# A nanobody against the helix and strand face of a Dabb protein

An arginine near the end of a helix marks this site on a Dabb family protein from Methylothermaceae. Beside it lie a hydrophobic patch and a strand bearing two acidic side chains. Both the structures and the outcomes described here were computed, not measured.

Target: MKYWLLVSWLFFCGAAMAGDLERPGRVKHVVLIQLKNPEDLGRFMGLSKRLVKLPGVVRYSIGPTVPKEDERKEGFDVGVVVTLENRQALYDYLRHPRHQEIIEAMRPLVARIEVFDFVTH

Starting nanobody: EVQLQASGGGLVQAGGSLRLSCAASGSGFYYYTKAWYRQSPGKERELVAKSAIFSDDYADSVKGRFTISNDAAKNTVDLQMNSLKPEDTAVYYCNAEPGKSYRGGGLGEEVWGQGTQVTVSS

This is the structural model for those sequences.
């Protein structure tokens, strides 16, 4: 009887969440940003959050770079990952008039940008 | 593949304005660096204006008079030319080259549009 109760508890713990691969065919739009002035982080993130509701956006993740030892030499200040439904949704997102408006508002804050797009498998 | 078509050239009096337009076909144009160049007879082709995602750049001779702009919805890059001078007379070419900020690969090579003539009379 004692061992049956332990098995029941282990069975509940055995339902621990495992990570799943995202469905194939989505696009990850990865953006790395260096700000001209690090104090503009809040302004930049506020502008960036206005992109969340654009058509085709499945998920929008933004945040400051994970801190390293004691310095950020050539480092970026902000990471963005936009998940789009598919490749066409990426192009529609980039072409959207509201996206263009927000990018123009961000332009004075940005010193450097790098972009990397990939498709999930 | 990206393909470019320039338009909007013509004859205009000094002090006048023209708007050149460069329409792109194909995907990925957003990630290209777009530029306008010009060439006068007997001279080398020179940069007029360049637009990357987060920066614009102009030749000193056109600063304050010319404006490069993108319309992502129309897939175009335009050159608004104000206060035109006889020395602005040239064939104008639009250009697109893979943007240095894009790391994914899969963009094509540098592309040139056909020239469009701008003639500024005294």
């Amino acid at each position: 009887m004692k061992y049956w109760l332990l098995v029941s508890w282990l069975f509940f713990c055995g339902a621990a969440m495992a990570g799943d691969l995202e469905r194939p065919g989505r696009v990850k739009h990865v953006v790395l940003i260096q700000l001209k002035n690090p104090e503009d982080l809040g302004r930049f993130m506020g502008l960036s959050k206005r992109l969340v509701k654009l058509p085709g956006v499945v998920r929008y993740s933004i945040g400051p770079t994970v801190p390293k030892e004691d310095e950020r030499k050539e480092g970026f200040d902000v990471g963005v990952v936009v998940t789009l439904e598919n490749r066409q949704a990426l192009y529609d997102y980039l072409r959207h008039p509201r996206h263009q408006e927000i990018i123009e508002a961000m332009r004075p804050l940005v010193a450097r940008i790098e972009v990397f797009d990939f498709v999930t498998h | 593949e990206v393909q470019l078509q320039a338009s909007g050239g013509g004859l205009v009096q000094a002090g006048g304005s023209l708007r050149l337009s460069c329409a792109a076909s194909g995907s990925g144009f957003y990630y290209y660096t777009k530029a306008w160049y010009r060439q006068s007879p007997g001279k080398e082709r020179e940069l007029v204006a360049k637009s990357a995602i987060f920066s614009d750049d102009y030749a000193d001779s056109v600063k304050g008079r010319f404006t490069i702009s993108n319309d992502a919805a129309k897939n175009t890059v335009d050159l608004q030319m104000n206060s035109l001078k006889p020395e602005d007379t040239a064939v104008y070419y639009c250009n697109a080259e893979p943007g240095k900020s894009y790391r994914g690969g899969g963009l094509g090579e540098e592309v040139w549009g056909q020239g469009t003539q701008v003639t500024v009379s005294s």

Numbering runs sequentially along each chain, without an antibody scheme. Substitutions were always in the nanobody, and each design was built on and compared with the best so far, called the reference.

## CDR1 and CDR2 around the helices

The first design combined Tyr30 to Phe, Ala52 to Glu and Phe54 to Ile. Tyr30 had rested on target Leu94 and His99, Ala52 had grazed the arginine, Arg107, and Phe54 had covered target Ile103, Met106, Arg107, Val110 and Ile113. It came out ahead in the prediction and became the reference. Phe30 kept both contacts, and Glu52 made a backbone hydrogen bond to Arg107. Ile54 settled on target Val110, Arg112 and Ile113, while its neighbor Ile53 also reached Ile113. CDR2 may have fitted better against the strand, though no one substitution can be credited.

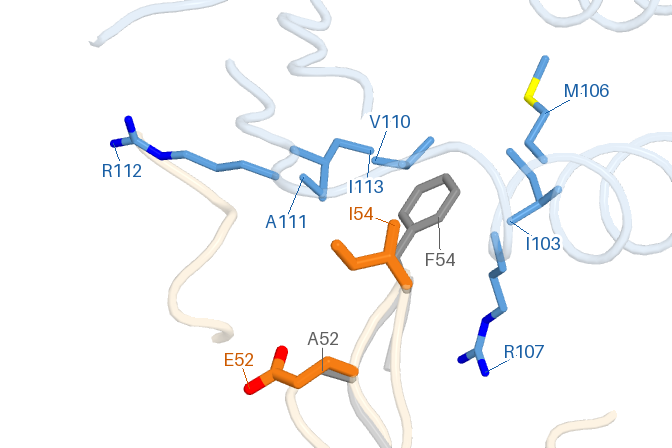
Phe54 to Ile and Ala52 to Glu near target Arg107, Val110 and Ile113, with old side chains gray, new ones orange and target residues blue. Only one of the repeated predictions is pictured each time, with dashes for its possible hydrogen bonds; the text follows the consensus of the predictions, so the two can differ.

Next came Tyr31 to Asp, Ser55 to Pro and Lys100 to His. Tyr31 had packed on target Leu94 and Asp117 and hydrogen-bonded to the latter, whereas Ser55 and Lys100 had only brushed target Arg107 and Glu114, respectively. The design fell far behind, with no reliable docking. A carboxylate facing Asp117 was a plausible cause, as was proline's constraint on CDR2.

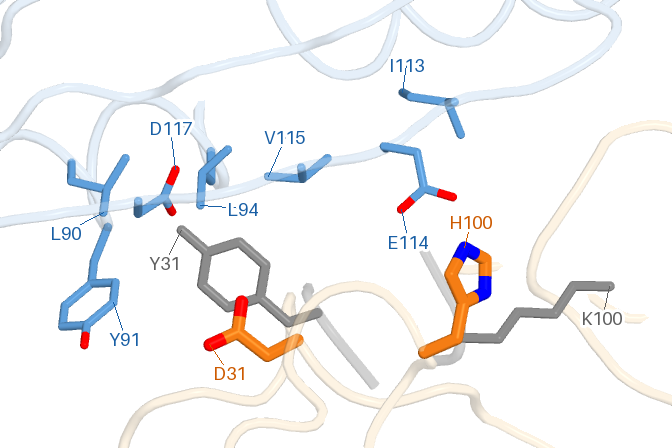
Tyr31 to Asp and Lys100 to His, laid onto the earlier pose near target Leu94, Glu114 and Asp117.

Asp56 to Tyr removed a salt bridge with target Arg107. The prediction came out about level, so the reference stayed. Tyr56 lay against Arg107 and hydrogen-bonded to it and to target Glu104, apparently compensating for the lost charge pair.

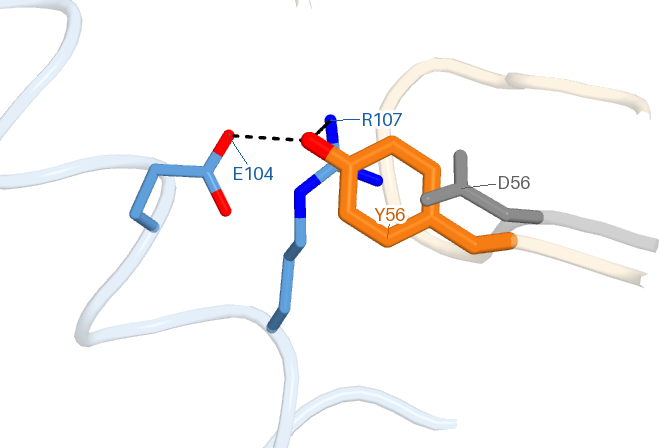
Asp56 to Tyr beside target Glu104 and Arg107.

Glu52 to Ala and Ile54 to Phe were then joined by Arg103 to Gly in CDR3. Glu52 had bonded to target Arg107, and Ile54 had touched Val110, Arg112 and Ile113. Arg103 had packed on target Phe116, formed a salt bridge with Glu114 and paired backbones with Val115. This design landed far behind, without a dependable pose. The starting nanobody had docked with Ala52 and Phe54, which cast suspicion on the glycine and its missing salt bridge.

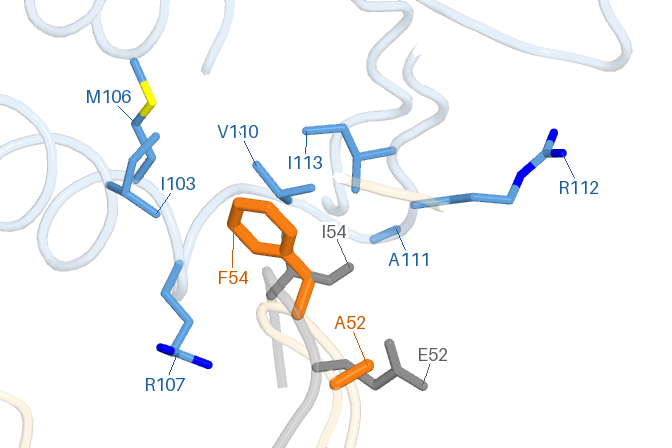
Ile54 to Phe and Glu52 to Ala near target Ile103, Arg107 and Val110.

Ile53 to Phe altered a residue that packed on target Ile113 and made a backbone hydrogen bond to Arg107. That alone put the design far behind, and no convincing complex emerged. The space probably suited a compact aliphatic group better than a rigid ring.

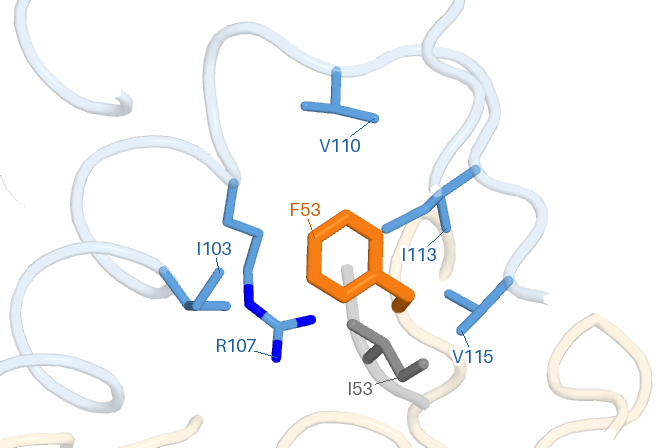
Ile53 to Phe near target Arg107, Ile113 and Val115.

## CDR3 along the strand

Another design carried Glu52 to Tyr, Asp56 to Gln and Ser101 to Tyr. Both acidic residues had engaged target Arg107. Ser101 had packed on target Ile113, hydrogen-bonded to its backbone and paired with the backbone of Val115. The prediction placed it far behind, in a shifted pose. Tyr52 and Gln56 hardly met the target, Tyr101 lay on Glu114, and CDR1 lost contacts with target Tyr91, Leu94 and His99. A large ring at 101 may have disrupted the close approach to the strand.

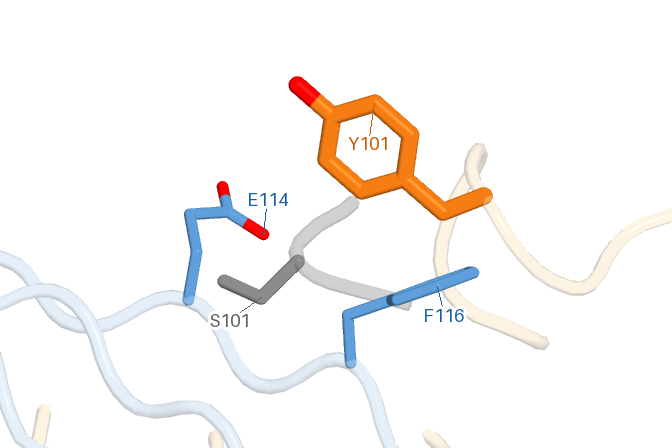
Ser101 to Tyr near target Glu114 and Phe116, with the old binder laid onto the new pose.

Arg103 to Lys followed. Besides its contacts with target Glu114, Val115 and Phe116, the arginine had sat close to the like-charged target Arg112. Lysine came out ahead and was carried forward. It kept the salt bridge and backbone pairing, left Phe116 and no longer approached Arg112, while Tyr31 gained a hydrogen bond to target His29. Reduced repulsion was a likely explanation.

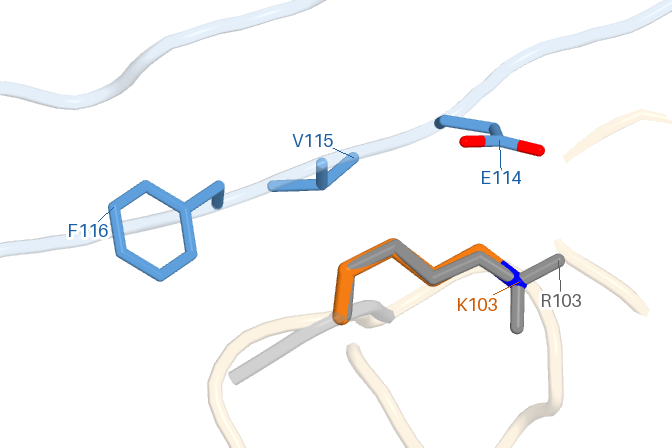
Arg103 to Lys beside target Glu114, Val115 and Phe116.

Tyr31 to Leu, Ser101 to Gly and Tyr102 to Trp were tried together. Tyr31 had hydrogen-bonded to target His29 and Asp117 and packed on Leu94 and Val115. Ser101 had held the strand at Ile113 and Val115, and Tyr102 had covered Val115 and Asp117. Far behind the reference, this design found no trustworthy placement. Losing the hydrogen-bonding hydroxyls at 31 and 101 could have been responsible.

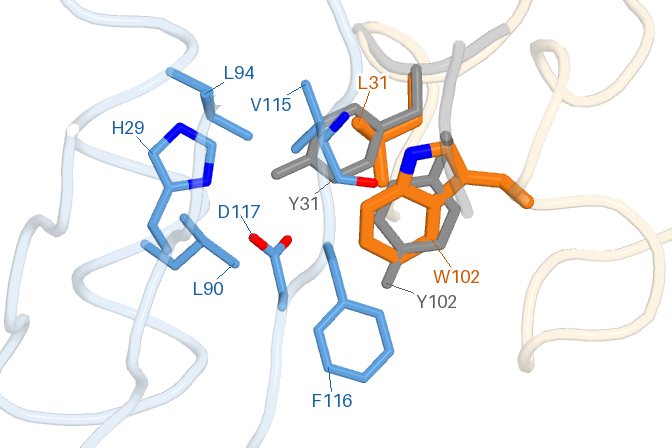
Tyr31 to Leu and Tyr102 to Trp, laid onto the earlier pose near target His29, Val115 and Asp117.

## The hydrophobic contacts and their neighbors

In CDR1, Ser27 to Asp, Phe30 to Leu and Tyr31 to Gly came as a set. Ser27 had touched target Tyr91, Phe30 had met Leu94 and His99, and Tyr31 had spanned His29, Leu94, Val115 and Asp117. The result was far behind, with the docking uncertain. Removing both rings presumably left Leu94 poorly covered.

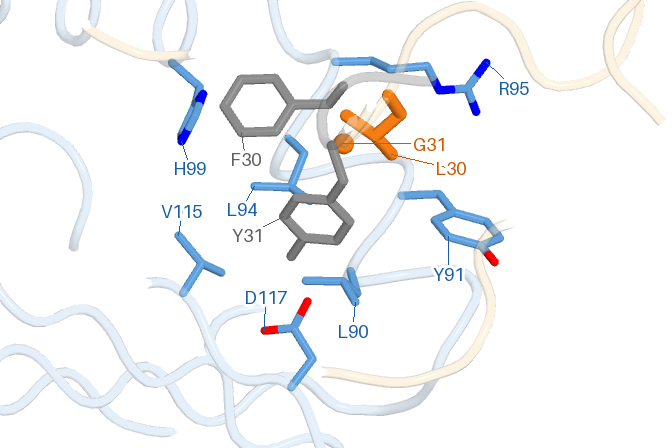
Tyr31 to Gly and Phe30 to Leu near target Leu94, His99 and Asp117.

Gly28 to Ile accompanied Ile53 to Trp and Ile54 to Asp. Gly28 had skimmed target Tyr91, while the two isoleucines had shared the surface from Arg107 to Ile113. The design trailed by a wide margin and gave no credible pose. Tryptophan probably crowded the same space as Phe53 had, and aspartate brought a charge to a largely hydrophobic patch.

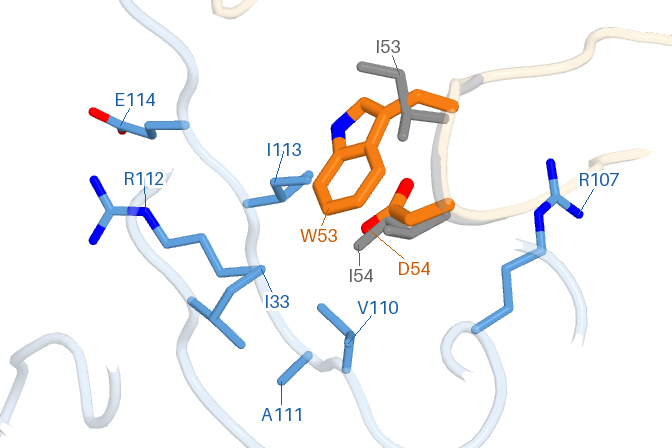
Ile53 to Trp and Ile54 to Asp, laid onto the earlier pose near target Val110 and Ile113.

Ile54 to Phe and Lys103 to Arg were combined with Gly105 to Ala. Ile54 had occupied the patch at target Val110 and Ile113, Lys103 had paired with Glu114, and Gly105 had no lasting contact. The prediction put this far behind and could not place it confidently. Two reversions to starting residues may have mattered, though alanine could also have restricted CDR3.

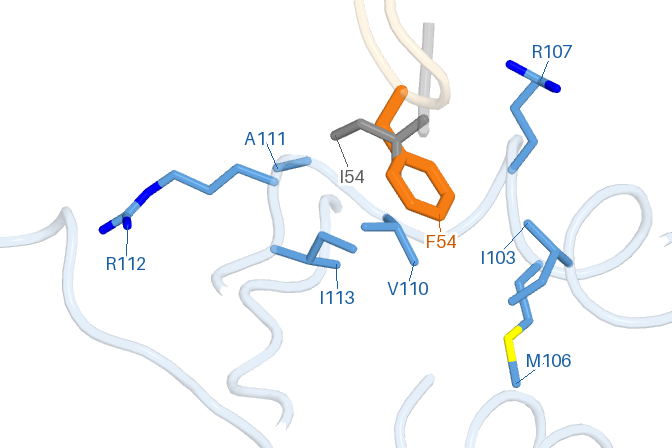
Ile54 to Phe among target Ile103, Met106, Val110 and Ile113.

The same Ile54 to Phe and Lys103 to Arg were then tested with Ser55 to Gln, at a position that had just grazed target Arg107. This design also came out far behind. Phe54 regained its broad footprint, Arg103 kept the salt bridge and Gln55 stayed peripheral. However, Glu52 lost its bond to Arg107, and Tyr31 stopped packing on target Asp117. Wider contact at 54 may have come at the expense of the fit elsewhere.

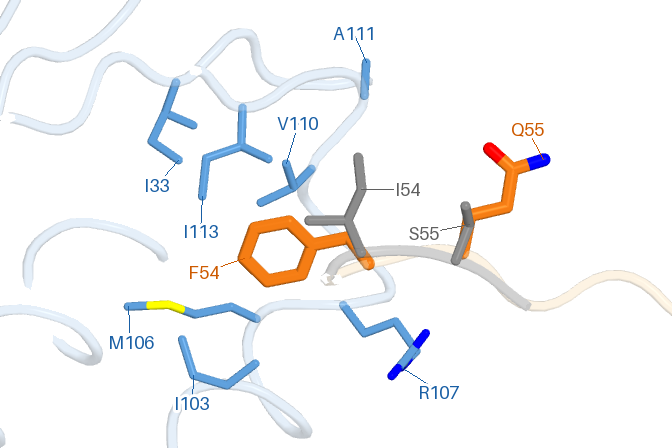
Ile54 to Phe and Ser55 to Gln near target Ile103, Arg107 and Val110.

## Across the three loops

One design brought together Gly28 to Ile, Asp56 to Tyr and Gly99 to Ser. Gly28 had scarcely reached target Tyr91, Asp56 had formed its salt bridge with Arg107, and Gly99 had made no steady contact. It came out ahead, and all three substitutions entered the reference. Ile28 packed on Tyr91, Tyr56 lay against target Glu104 and Arg107 with a hydrogen bond to the glutamate, and Ser99 stayed clear. Ile54 gained a backbone bond to Arg107 and Tyr102 reached target Phe116, although CDR1 let go of target His29 and His99. Since Tyr56 alone had been neutral earlier, the new packing at 28 was an attractive but unproven explanation.

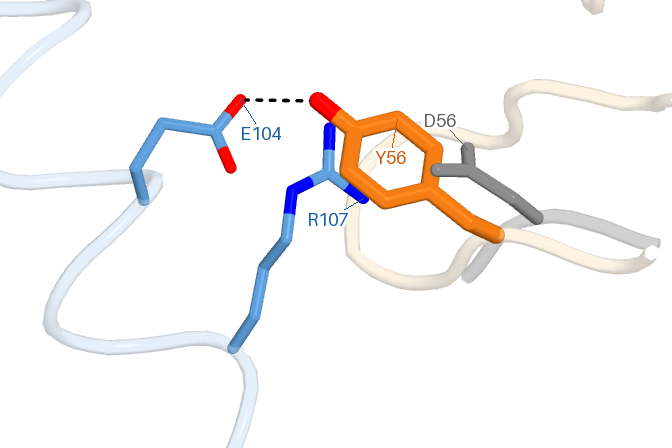
Asp56 to Tyr against target Glu104 and Arg107.

Ile54 to Leu, Lys103 to Tyr and Gly104 to Asp came next. Ile54 had engaged target Arg107, Val110 and Ile113, Lys103 had met Glu114, Val115 and Phe116, and Gly104 had brushed the last two. The design dropped far behind. Leu54 reached target Ile103 but lost the bond to Arg107, Tyr103 offered Glu114 a hydrogen bond instead of a salt bridge, and Asp104 made no stable contact. A more negative CDR3 probably suited the acidic strand poorly.

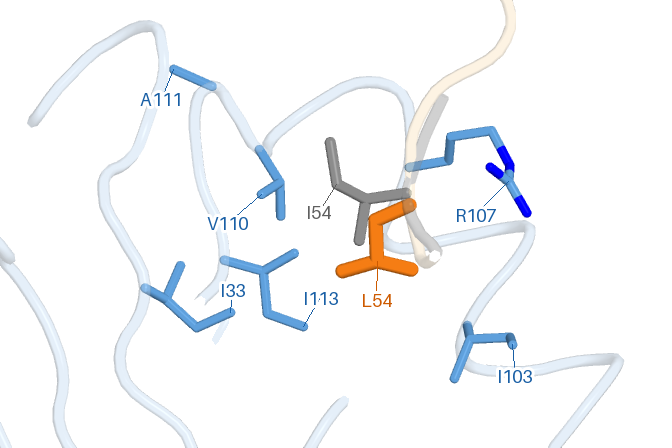
Ile54 to Leu near target Ile103, Val110 and Ile113.

Ser101 to Gly, on its own, removed the side chain that had packed on target Ile113 and bonded to its backbone. The prediction left it far behind. Backbone pairing with Val115 survived, but the Ile113 contacts vanished, as did more distant ones with target Tyr91, Arg95 and Arg107. The serine seemed to help position the whole nanobody.

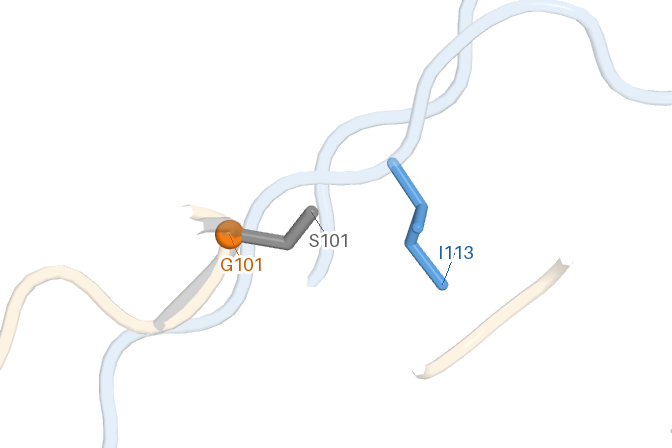
Ser101 to Gly beside target Ile113.

Ile28 to Leu, Tyr31 to Gln and Ser55 to Phe changed residues that had held, respectively, target Tyr91, the Leu94 and Asp117 pair, and Arg107 through a backbone bond. This combination came out far behind. Leu28 lost steady contact, and Gln31 only skimmed Asp117. Phe55 packed on target Arg107, Val110 and Ile113, but Ile53 lost its bond to Arg107. The added packing apparently could not offset a loosened CDR1.

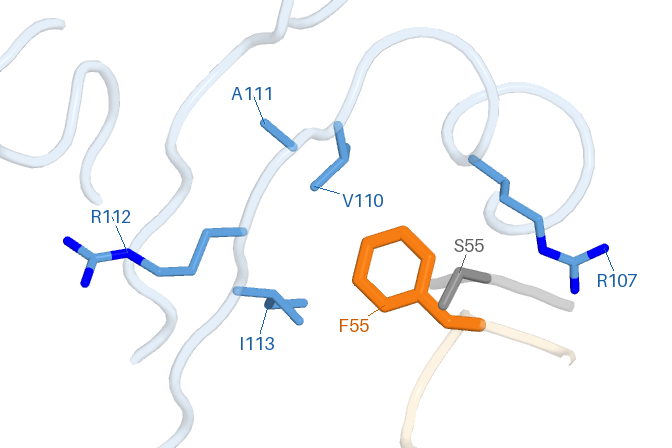
Ser55 to Phe near target Arg107, Val110 and Ile113.

## What the target wants

The best design carried Ile28, Phe30, Glu52, Ile54, Tyr56, Ser99 and Lys103. It came out far ahead of the start, with a confidently predicted interface.

Final nanobody: EVQLQASGGGLVQAGGSLRLSCAASGSIFFYYTKAWYRQSPGKERELVAKSEIISYDYADSVKGRFTISNDAAKNTVDLQMNSLKPEDTAVYYCNAEPSKSYKGGGLGEEVWGQGTQVTVSS

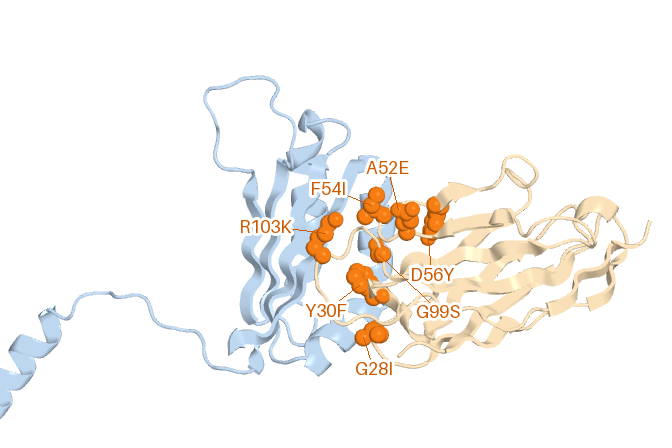
The final complex, with the target pale blue, the nanobody pale orange and side chains that differ from the start as orange spheres.

Along the target's strand, the predictions favored backbone pairing with Val115, a small hydroxyl side chain at nanobody position 101 for Ile113, and lysine at 103 for Glu114. Tyr102 lay across target Val115 to Asp117, though it was never varied alone.

In CDR2, they favored isoleucines at 53 and 54 over target Val110 and Ile113, with backbone hydrogen bonds to Arg107. Position 56 accepted either aspartate or tyrosine. In CDR1, the preferred combination was Ile28 on target Tyr91, Phe30 on Leu94 and Tyr31 reaching Asp117. Framework residues Asn70, Ala72 and Ala73 added backbone bonds to target Arg95 and Gln100, but were never substituted.

The clearest things to avoid, by prediction, were a ring at 53 and glycine at 101. Designs that replaced Tyr31 or Ile54, or removed the positive charge at 103, also fell far behind, though always with other substitutions present.